# Substitutions in a minibinder against diamine N-acetyltransferase

The target is a diamine N-acetyltransferase from Burkholderiaceae.

Target sequence: MTQLTLHPVTQDNWIACAKLELPESQRGYVAPNVYSIAESKFEPHYQPRVILLDEEVAGFLMYCQDDTDQQAEAFWLFRMMIAASHQGKGLGYQAVTLALAEMETMGARLAYTMHKPDNEVAGRLYARLGFRRVGVLEDGDIQLQRDF

Starting binder: GKIRRWKPEPTTPAREEMLAAYLRAIFLAEDGTPEAVEEAERIFRALTEEGVDEDSEVAVFSHRLLEDMLERLRQ

Folding the sequences together gives this model.
């Protein structure tokens, strides 16, 4: 029996999360988890999440409520990775589905995310989840939007 | 800021090691026992004394967290 769940980053899981690795071909697609976890300690509206497959640490994601919007209804999913050893099993789709559900309970009416232009896998995954392209960020990443 | 920057500058193994030490100190401080807080303070002090540039991300994180620890103690 396999179940994917999201959890806060804690004393018991942060080391395993920080040690997760991406395939070499994906180096640089996302900030290292150790950086993201440390950053979340300065940003109280950042929501870091360990992705567990049953009881095994399999990935990491982080989202936040958009602090530049005068409406408290937009969220950003801006860090997401599935460990190399767990890729190819549909876990990214499941993890983002869970994150969107959390955002919805927090009052989200729309979510933004982004991916590098050459990351076609991420683009297809987000399209399946209902995201559509709405722009290009200053660093060249494709900006996507999903309405709830 | 109007334009959100989501990717930090590239990191190095040395910076990642410093960030790991910082996180160990943060989680010790959050546990809150006197022994854990004392060890967290020792780690933060060492991080700020290792010649880390005041403008580096590690130095900024260490100073902000030390301020947070001091604020919690005042409450």
């Amino acid at each position: 029996m396999t179940q994917l769940t999201l959890h806060p980053v804690t004393q018991d899981n942060w080391i395993a999360c920080a040690k997760l690795e991406l395939p070499e071909s994906q180096r640089g697609y996302v900030a290292p988890n150790v950086y993201s976890i440390a950053e979340s300690k300065f940003e109280p509206h950042y929501q870091p999440r360990v992705i567990l497959l049953d009881e095994e640490v399999a990935g990491f994601l982080m989202y936040c409520q958009d602090d530049t919007d005068q409406q408290a209804e937009a969220f950003w999913l801006f860090r997401m990775m599935i460990a190399a050893s767990h890729q190819g099993k549909g876990l990214g789709y499941q993890a983002v589905t869970l994150a969107l559900a959390e955002m919805e309970t927090m009052g989200a009416r729309l979510a933004y995310t982004m991916h590098k232009p050459d990351n076609e896998v991420a683009g297809r995954l987000y399209a399946r989840l209902g995201f559509r392209r709405v722009g290009v960020l200053e660093d060249g990443d494709i900006q996507l939007q999903r309405d709830f | 800021g109007k334009i959100r920057r989501w990717k930090p500058e590239p990191t190095t193994p040395a910076r990642e090691e410093m960030l790991a030490a910082y996180l160990r100190a943060i989680f010790l401080a959050e546990d809150g026992t006197p022994e854990a807080v004392e060890e967290a303070e020792r780690i933060f002090r060492a991080l700020t004394e290792e010649g880390v540039d005041e403008d580096s991300e590690v130095a900024v994180f260490s100073h902000r967290l030390l301020e947070d620890m001091l604020e919690r103690l005042r409450q």

Nothing here was measured: the structures and the effects on binding are all computed predictions.

## P10E

Once P10E is made, the binder is predicted to grip the target far more tightly than the starting design does. Binder loop residue Pro10 has no steady contact, whereas Glu10 hydrogen-bonds to target Tyr35. The pose also shifts: binder Trp6 leaves target Cys64, Trp76 and Phe78, while the binder's N-terminal backbone hydrogen-bonds to target His45 and Tyr46. Both the new bond and the rearrangement may contribute. We keep Glu10.

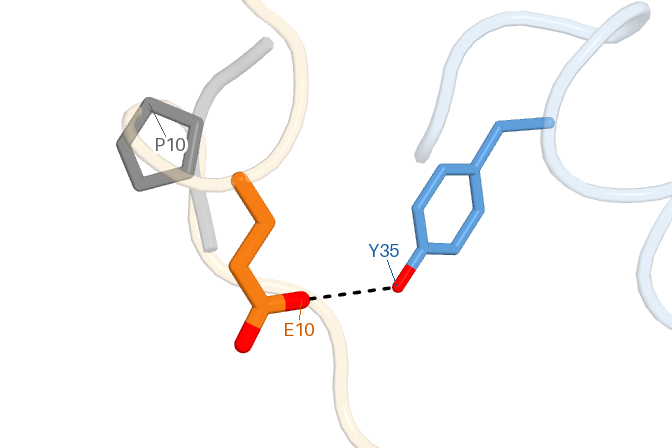
P10E beside target Tyr35, with the old side chain gray, the new one orange and target residues blue. These views use one predicted model apiece and draw its polar contacts as dashes; only those that persist from model to model count as bonds in the text.

## E10Y, R24H and F27N

The E10Y, R24H, F27N variant is predicted to bind far less tightly than the best design so far. Binder Tyr10 packs against target Tyr35 without the hydrogen bond. In the binder's first helix, His24 touches target Trp14 as arginine did, but Asn27 keeps only target Gln11, losing Thr10 and Trp14. N-terminal backbone bonds go too, and no single substitution can be blamed.

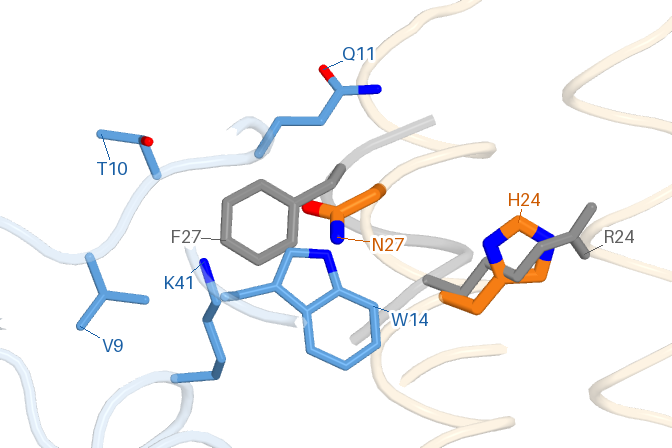
F27N and R24H near target Thr10, Gln11 and Trp14.

## F27W, F61N and D68E

With F27W, F61N and D68E applied, predicted binding is enhanced. The larger ring of binder Trp27 retains target Thr10, Gln11 and Trp14 and adds Val9, Ile37 and Lys41. In the binder's third helix, Asn61 meets target Phe42 as phenylalanine did, and position 68 still has no steady contact. Tryptophan is a tempting explanation, but it is not isolated here. All three carry forward.

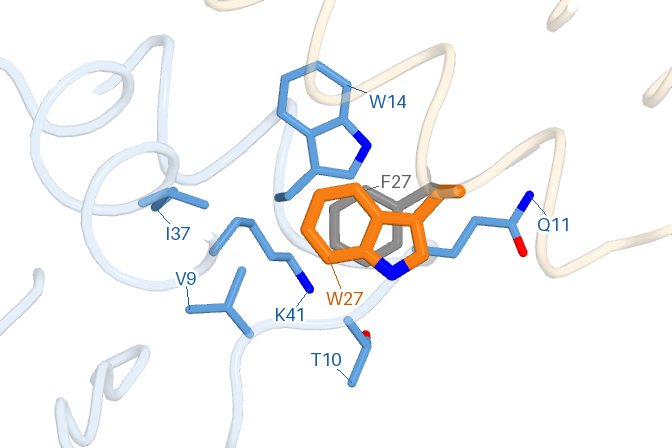
F27W among target Val9, Thr10, Gln11, Trp14, Ile37 and Lys41.

## F44Y

Once F44Y is made, the binder is expected to hold the target more tightly. Neither ring at this site in the binder's second helix steadily touches the target, so the effect is presumably indirect. Among other adjustments, binder Arg4 and Glu30 gain salt bridges to target Glu39 and Lys41, respectively. Tyr44 joins the best design so far.

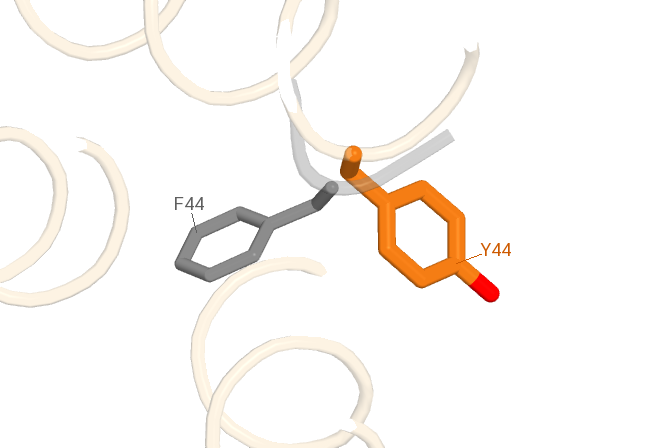
F44Y, with no target residue close enough to draw.

## A20L

The A20L variant binds about as tightly as the best design so far, by prediction. Binder Ala20, in the first helix, already touches target Trp14. Leucine also reaches Val34, but the extra nonpolar contact brings no evident benefit, and alanine stays.

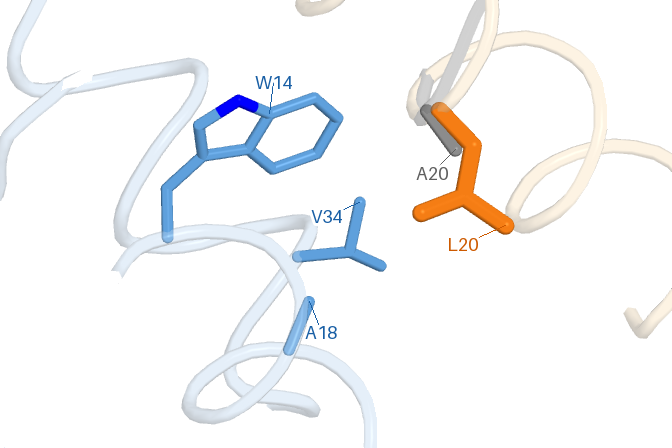
A20L near target Trp14, Ala18 and Val34.

## R5P

With R5P applied, computed binding is maintained. Binder loop residue Arg5 forms salt bridges with target Asp139 and Asp141, while proline only grazes Tyr35. Perhaps water competes for those charges, or a stiffer loop offsets their loss. We retain arginine.

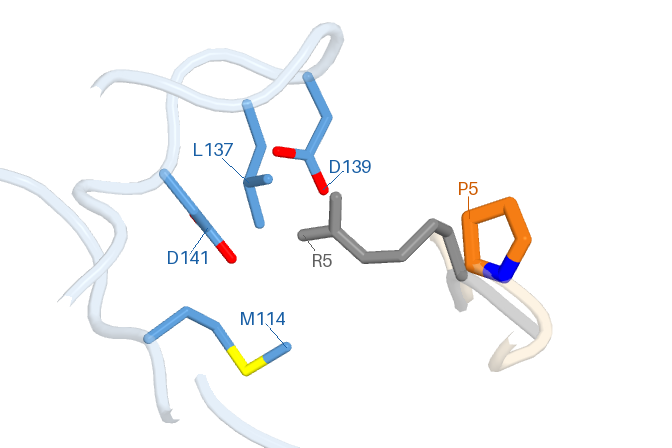
R5P near target Met114, Leu137, Asp139 and Asp141.

## L23I

Once L23I is made, the predicted grip is about the same. Like leucine, binder Ile23 packs against target Trp14, Ile37 and Ala38, though it trades Lys41 for Val34. This largely nonpolar patch seems to accept either branching pattern. Leucine stays.

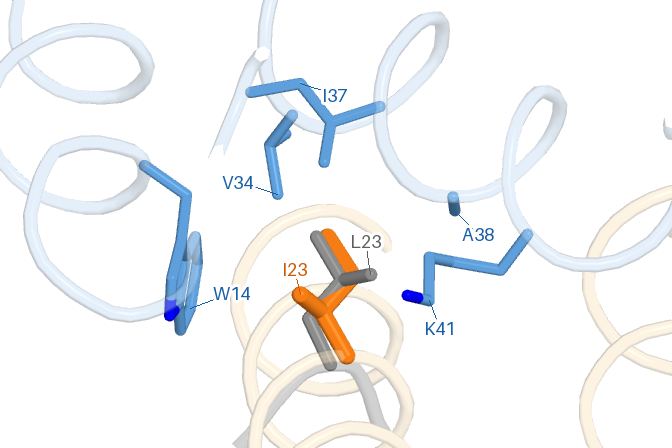
L23I among target Trp14, Val34, Ile37, Ala38 and Lys41.

## W27Y

The W27Y variant is expected to bind about as tightly as the best design so far. Binder Tyr27 gives up target Val9 and Ile37 but still covers Thr10, Gln11, Trp14 and Lys41. A smaller aromatic ring apparently suffices, although we continue with tryptophan.

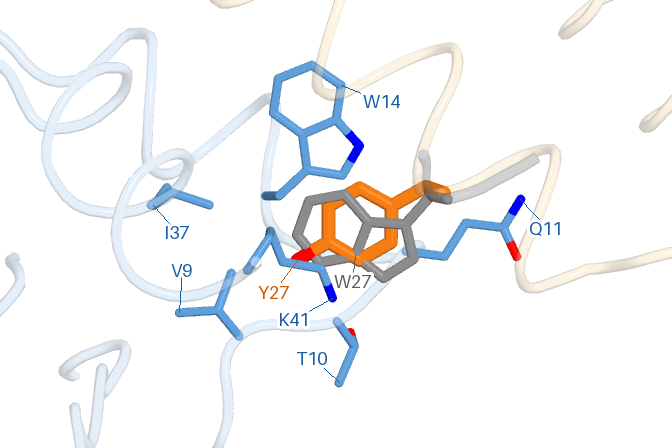
W27Y near target Thr10, Gln11, Trp14 and Lys41.

## A20E

With A20E applied, binding is predicted to hold steady. Binder Glu20 extends from target Trp14 to Val34, just as leucine did. Such indifference to size and charge suggests a partly exposed position. The substitution is not kept.

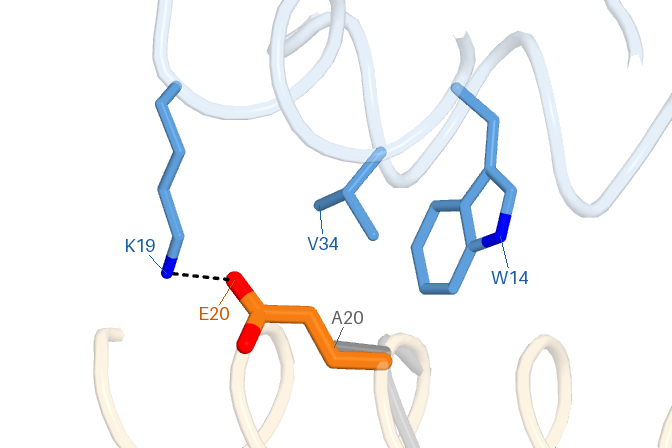
A20E near target Trp14, Lys19 and Val34.

## L65I

Once L65I is made, the modelled grip is essentially unchanged. In the binder's third helix, isoleucine loses leucine's contact with target Lys41 but keeps Phe42, so nonpolar packing on that ring may be enough. Leucine remains.

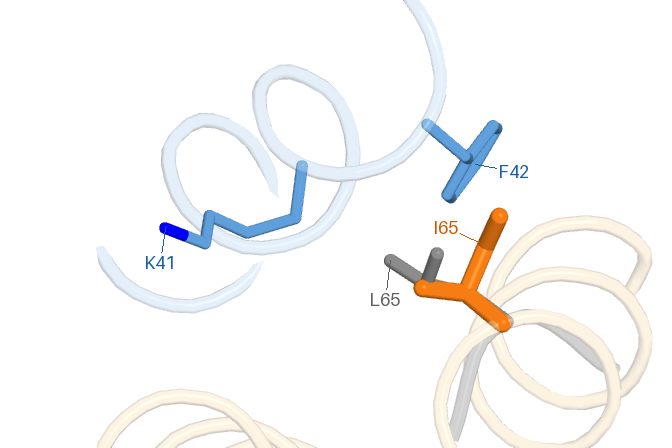
L65I beside target Lys41 and Phe42.

## R24I, V58M and S62W

The R24I, V58M, S62W variant is predicted to bind far less tightly. Binder Ile24 packs on target Trp14, which arginine only brushed, and Met58 trades target Phe42 for Ala38. Binder Ser62 scarcely meets the target, whereas Trp62 lies against Ala38, Lys41 and Phe42. Binder Trp27 and Leu65 both lose target Lys41, which suggests crowding, though this step cannot separate the substitutions.

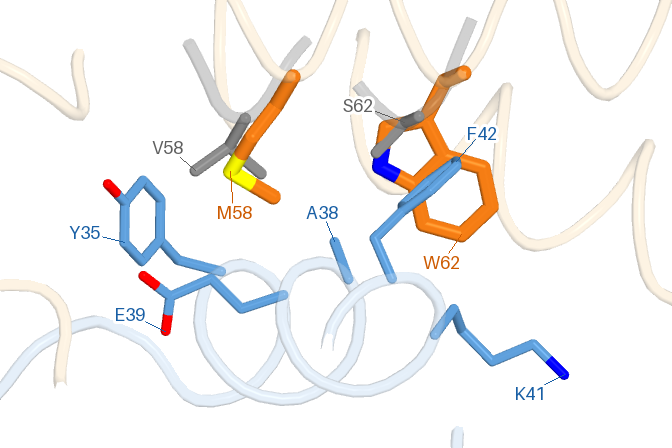
V58M and S62W along target Tyr35, Ala38, Glu39, Lys41 and Phe42.

## L23Y

With L23Y applied, predicted binding is greatly reduced. Binder Tyr23 leaves target Ala38 and reaches Val9, which binder Trp27 no longer touches. The backbone bond from binder Lys2 to target Tyr46 also goes. A rigid, hydroxyl-bearing ring probably fits poorly where leucine and isoleucine sit comfortably. We keep leucine.

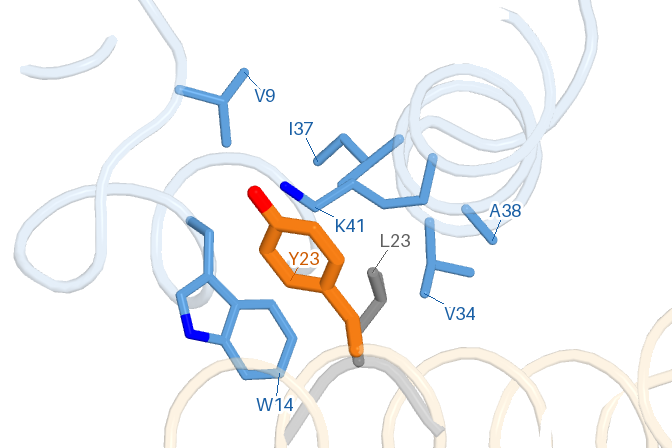
L23Y among target Val9, Trp14, Ile37, Ala38 and Lys41.

## E16L

Once E16L is made, the binder should, by prediction, grip about as tightly as the best design so far. In the binder's first helix, both side chains pack on target Pro32 and Val34. Glutamate's methylenes seem to supply enough nonpolar surface, and it stays.

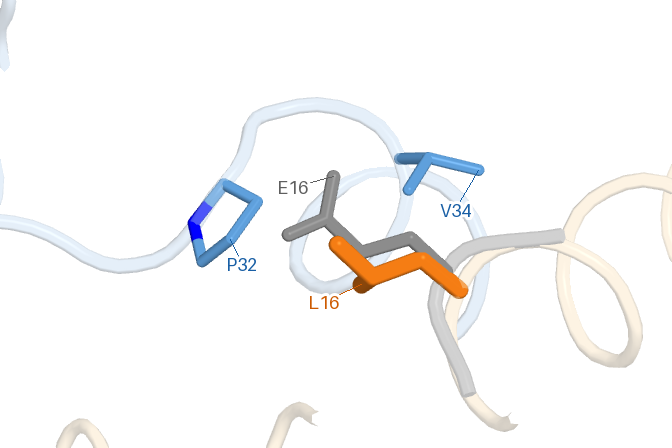
E16L beside target Pro32 and Val34.

## P8L, E30A and N61H

The P8L, E30A, N61H variant is computed to bind far less tightly. Binder Ala30 cannot form glutamate's salt bridge to target Lys41, while His61 still meets target Phe42. Binder position 8 makes only glancing contact before and after, yet the pose shifts and binder Lys2 loses its backbone bond to target Tyr46. Either the missing charge or the rearrangement could matter. None is kept.

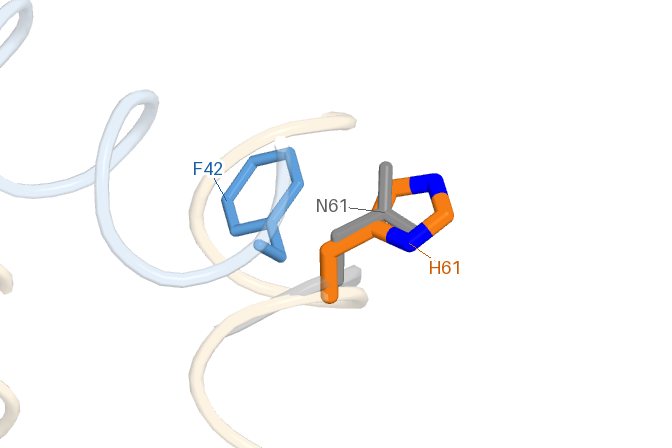
N61H beside target Phe42.

## S62F

With S62F applied, binding is predicted to fall sharply. Binder Phe62 packs on target Ala38, Lys41 and Phe42, much as tryptophan did, while binder Arg4 and Val58 lose their contacts with target Glu39 and binder Leu65 loses Lys41. I read this as a gap that serine fits and an aromatic ring wedges apart. Serine stays.

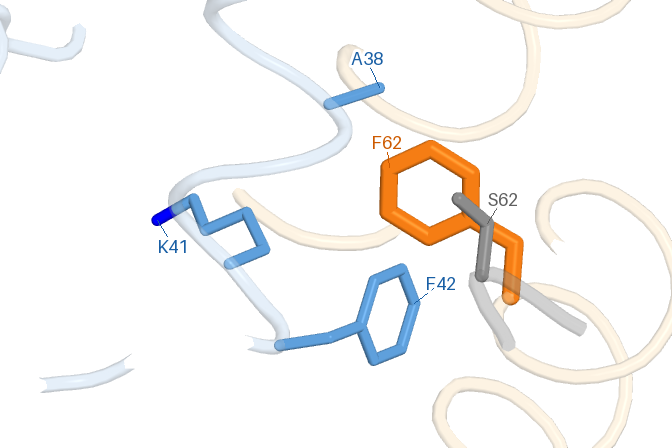
S62F against target Ala38, Lys41 and Phe42.

## W27F, N61L and S62A

Once W27F, N61L and S62A are made, the expected grip stays about the same. Binder Phe27 covers the same target residues that tyrosine did, Leu61 keeps target Phe42, and Ala62 just brushes that ring. Barring compensation among them, this fits a preference for an aromatic residue at 27 and a small one at 62. The best design so far stands.

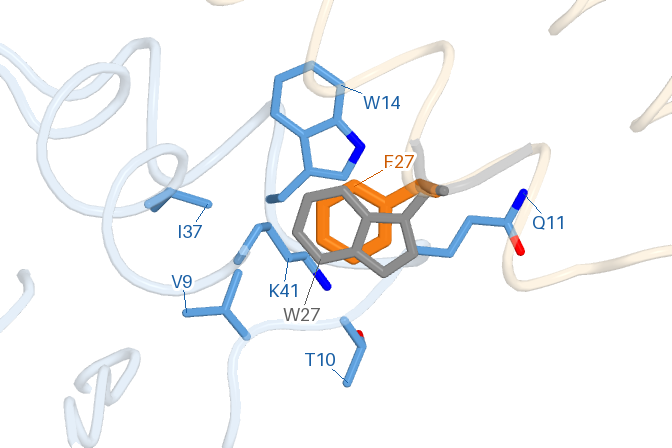
W27F near target Thr10, Gln11, Trp14 and Lys41.

## P8L

The P8L variant is predicted to bind less tightly. Binder Pro8 hardly touches target Gly28, whereas leucine packs on Ala31. As in the earlier step containing P8L, the pose shifts: binder Trp6 moves onto target Cys64 and Trp76, and binder Lys2 loses its backbone bond to target Tyr46. Proline probably helps by restraining the loop, and we retain it.

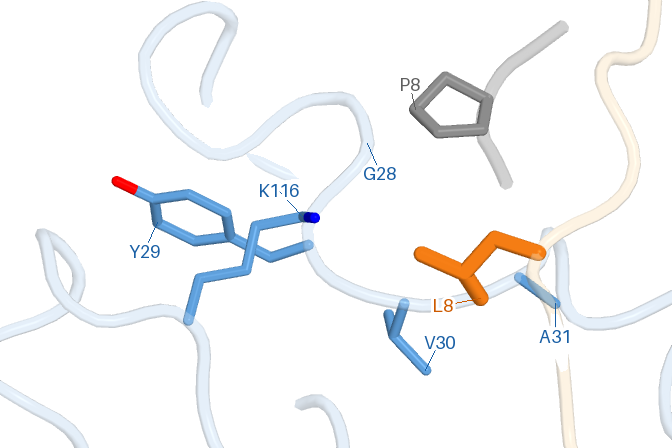
P8L near target Gly28, Val30 and Ala31, with the old binder laid onto the new pose.

## L19R, L23F and S62G

With L19R, L23F and S62G applied, predicted binding is far weaker. No reliable placement emerges, so new contacts cannot be described. The substitutions put a charge where binder Leu19 packs on target Tyr35 and Ala38, a ring where tyrosine fared poorly, and a helix-destabilizing glycine at binder position 62. Any could contribute, and none is kept.

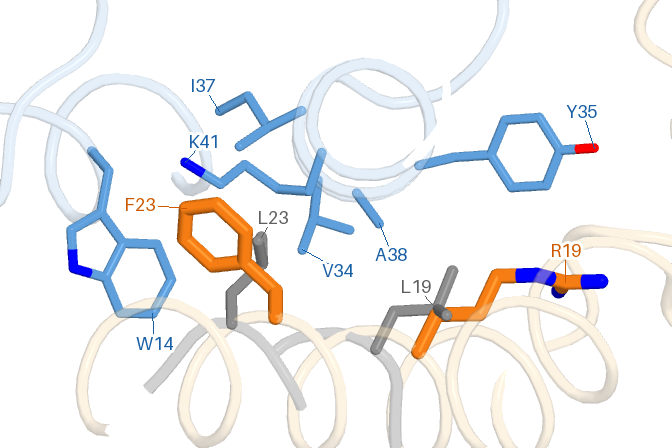
L23F and L19R near target Trp14, Val34, Tyr35, Ile37 and Ala38.

## L19K

Once L19K is made, the binder is predicted to grip far more loosely. Again the complex is too uncertain to read new contacts from. Binder Leu19 covers target Tyr35 and Ala38, and burying a charge there is probably costly, which would also fit the arginine variant. Leucine stays.

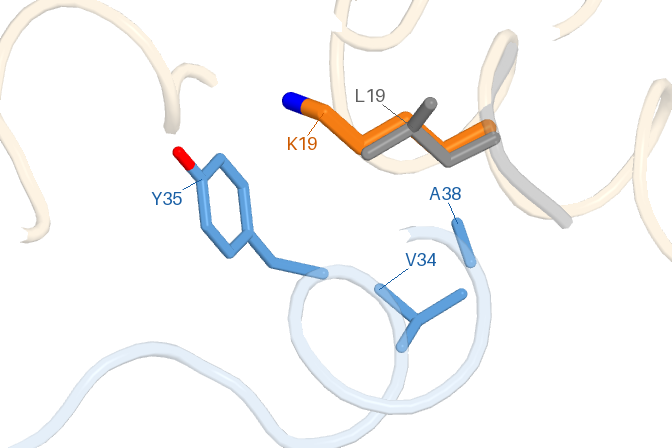
L19K near target Val34, Tyr35 and Ala38.

## The resulting design

The best design overall carries P10E, F27W, F44Y, F61N and D68E. Its interface is modelled with confidence, and it is predicted to bind far more tightly than the starting design.

Final binder: GKIRRWKPEETTPAREEMLAAYLRAIWLAEDGTPEAVEEAERIYRALTEEGVDEDSEVAVNSHRLLEEMLERLRQ

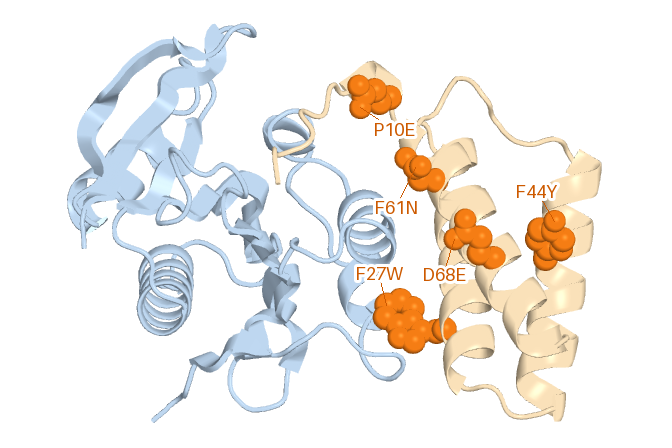
The whole final complex, with the target pale blue, the binder pale orange and side chains that differ from the start as orange spheres.

## What this target wants

The predictions favor close nonpolar packing along the target helix from Val34 to Phe42 and against neighboring Trp14. On the binder, that means leucine at 19, leucine or isoleucine at 23 and 65, and an aromatic ring at 27, with Val58 alongside and a small residue at 62.

In the binder's N-terminal loop, they favor Pro8 and a Glu10 that hydrogen-bonds to target Tyr35, in a pose where the backbone pairs with target Tyr46. Binder Tyr44 appears to help indirectly. Salt bridges from binder Arg4 to target Glu39 and from binder Glu30 to target Lys41 accompany the best design, but neither is tested alone. Binder positions 5, 16 and 20 tolerate the substitutions tried.

The predictions argue against positive charge at binder position 19, aromatic bulk at 23 or 62, and leucine at 8. On this surface, extra contact seems to be of little use when it displaces its neighbors.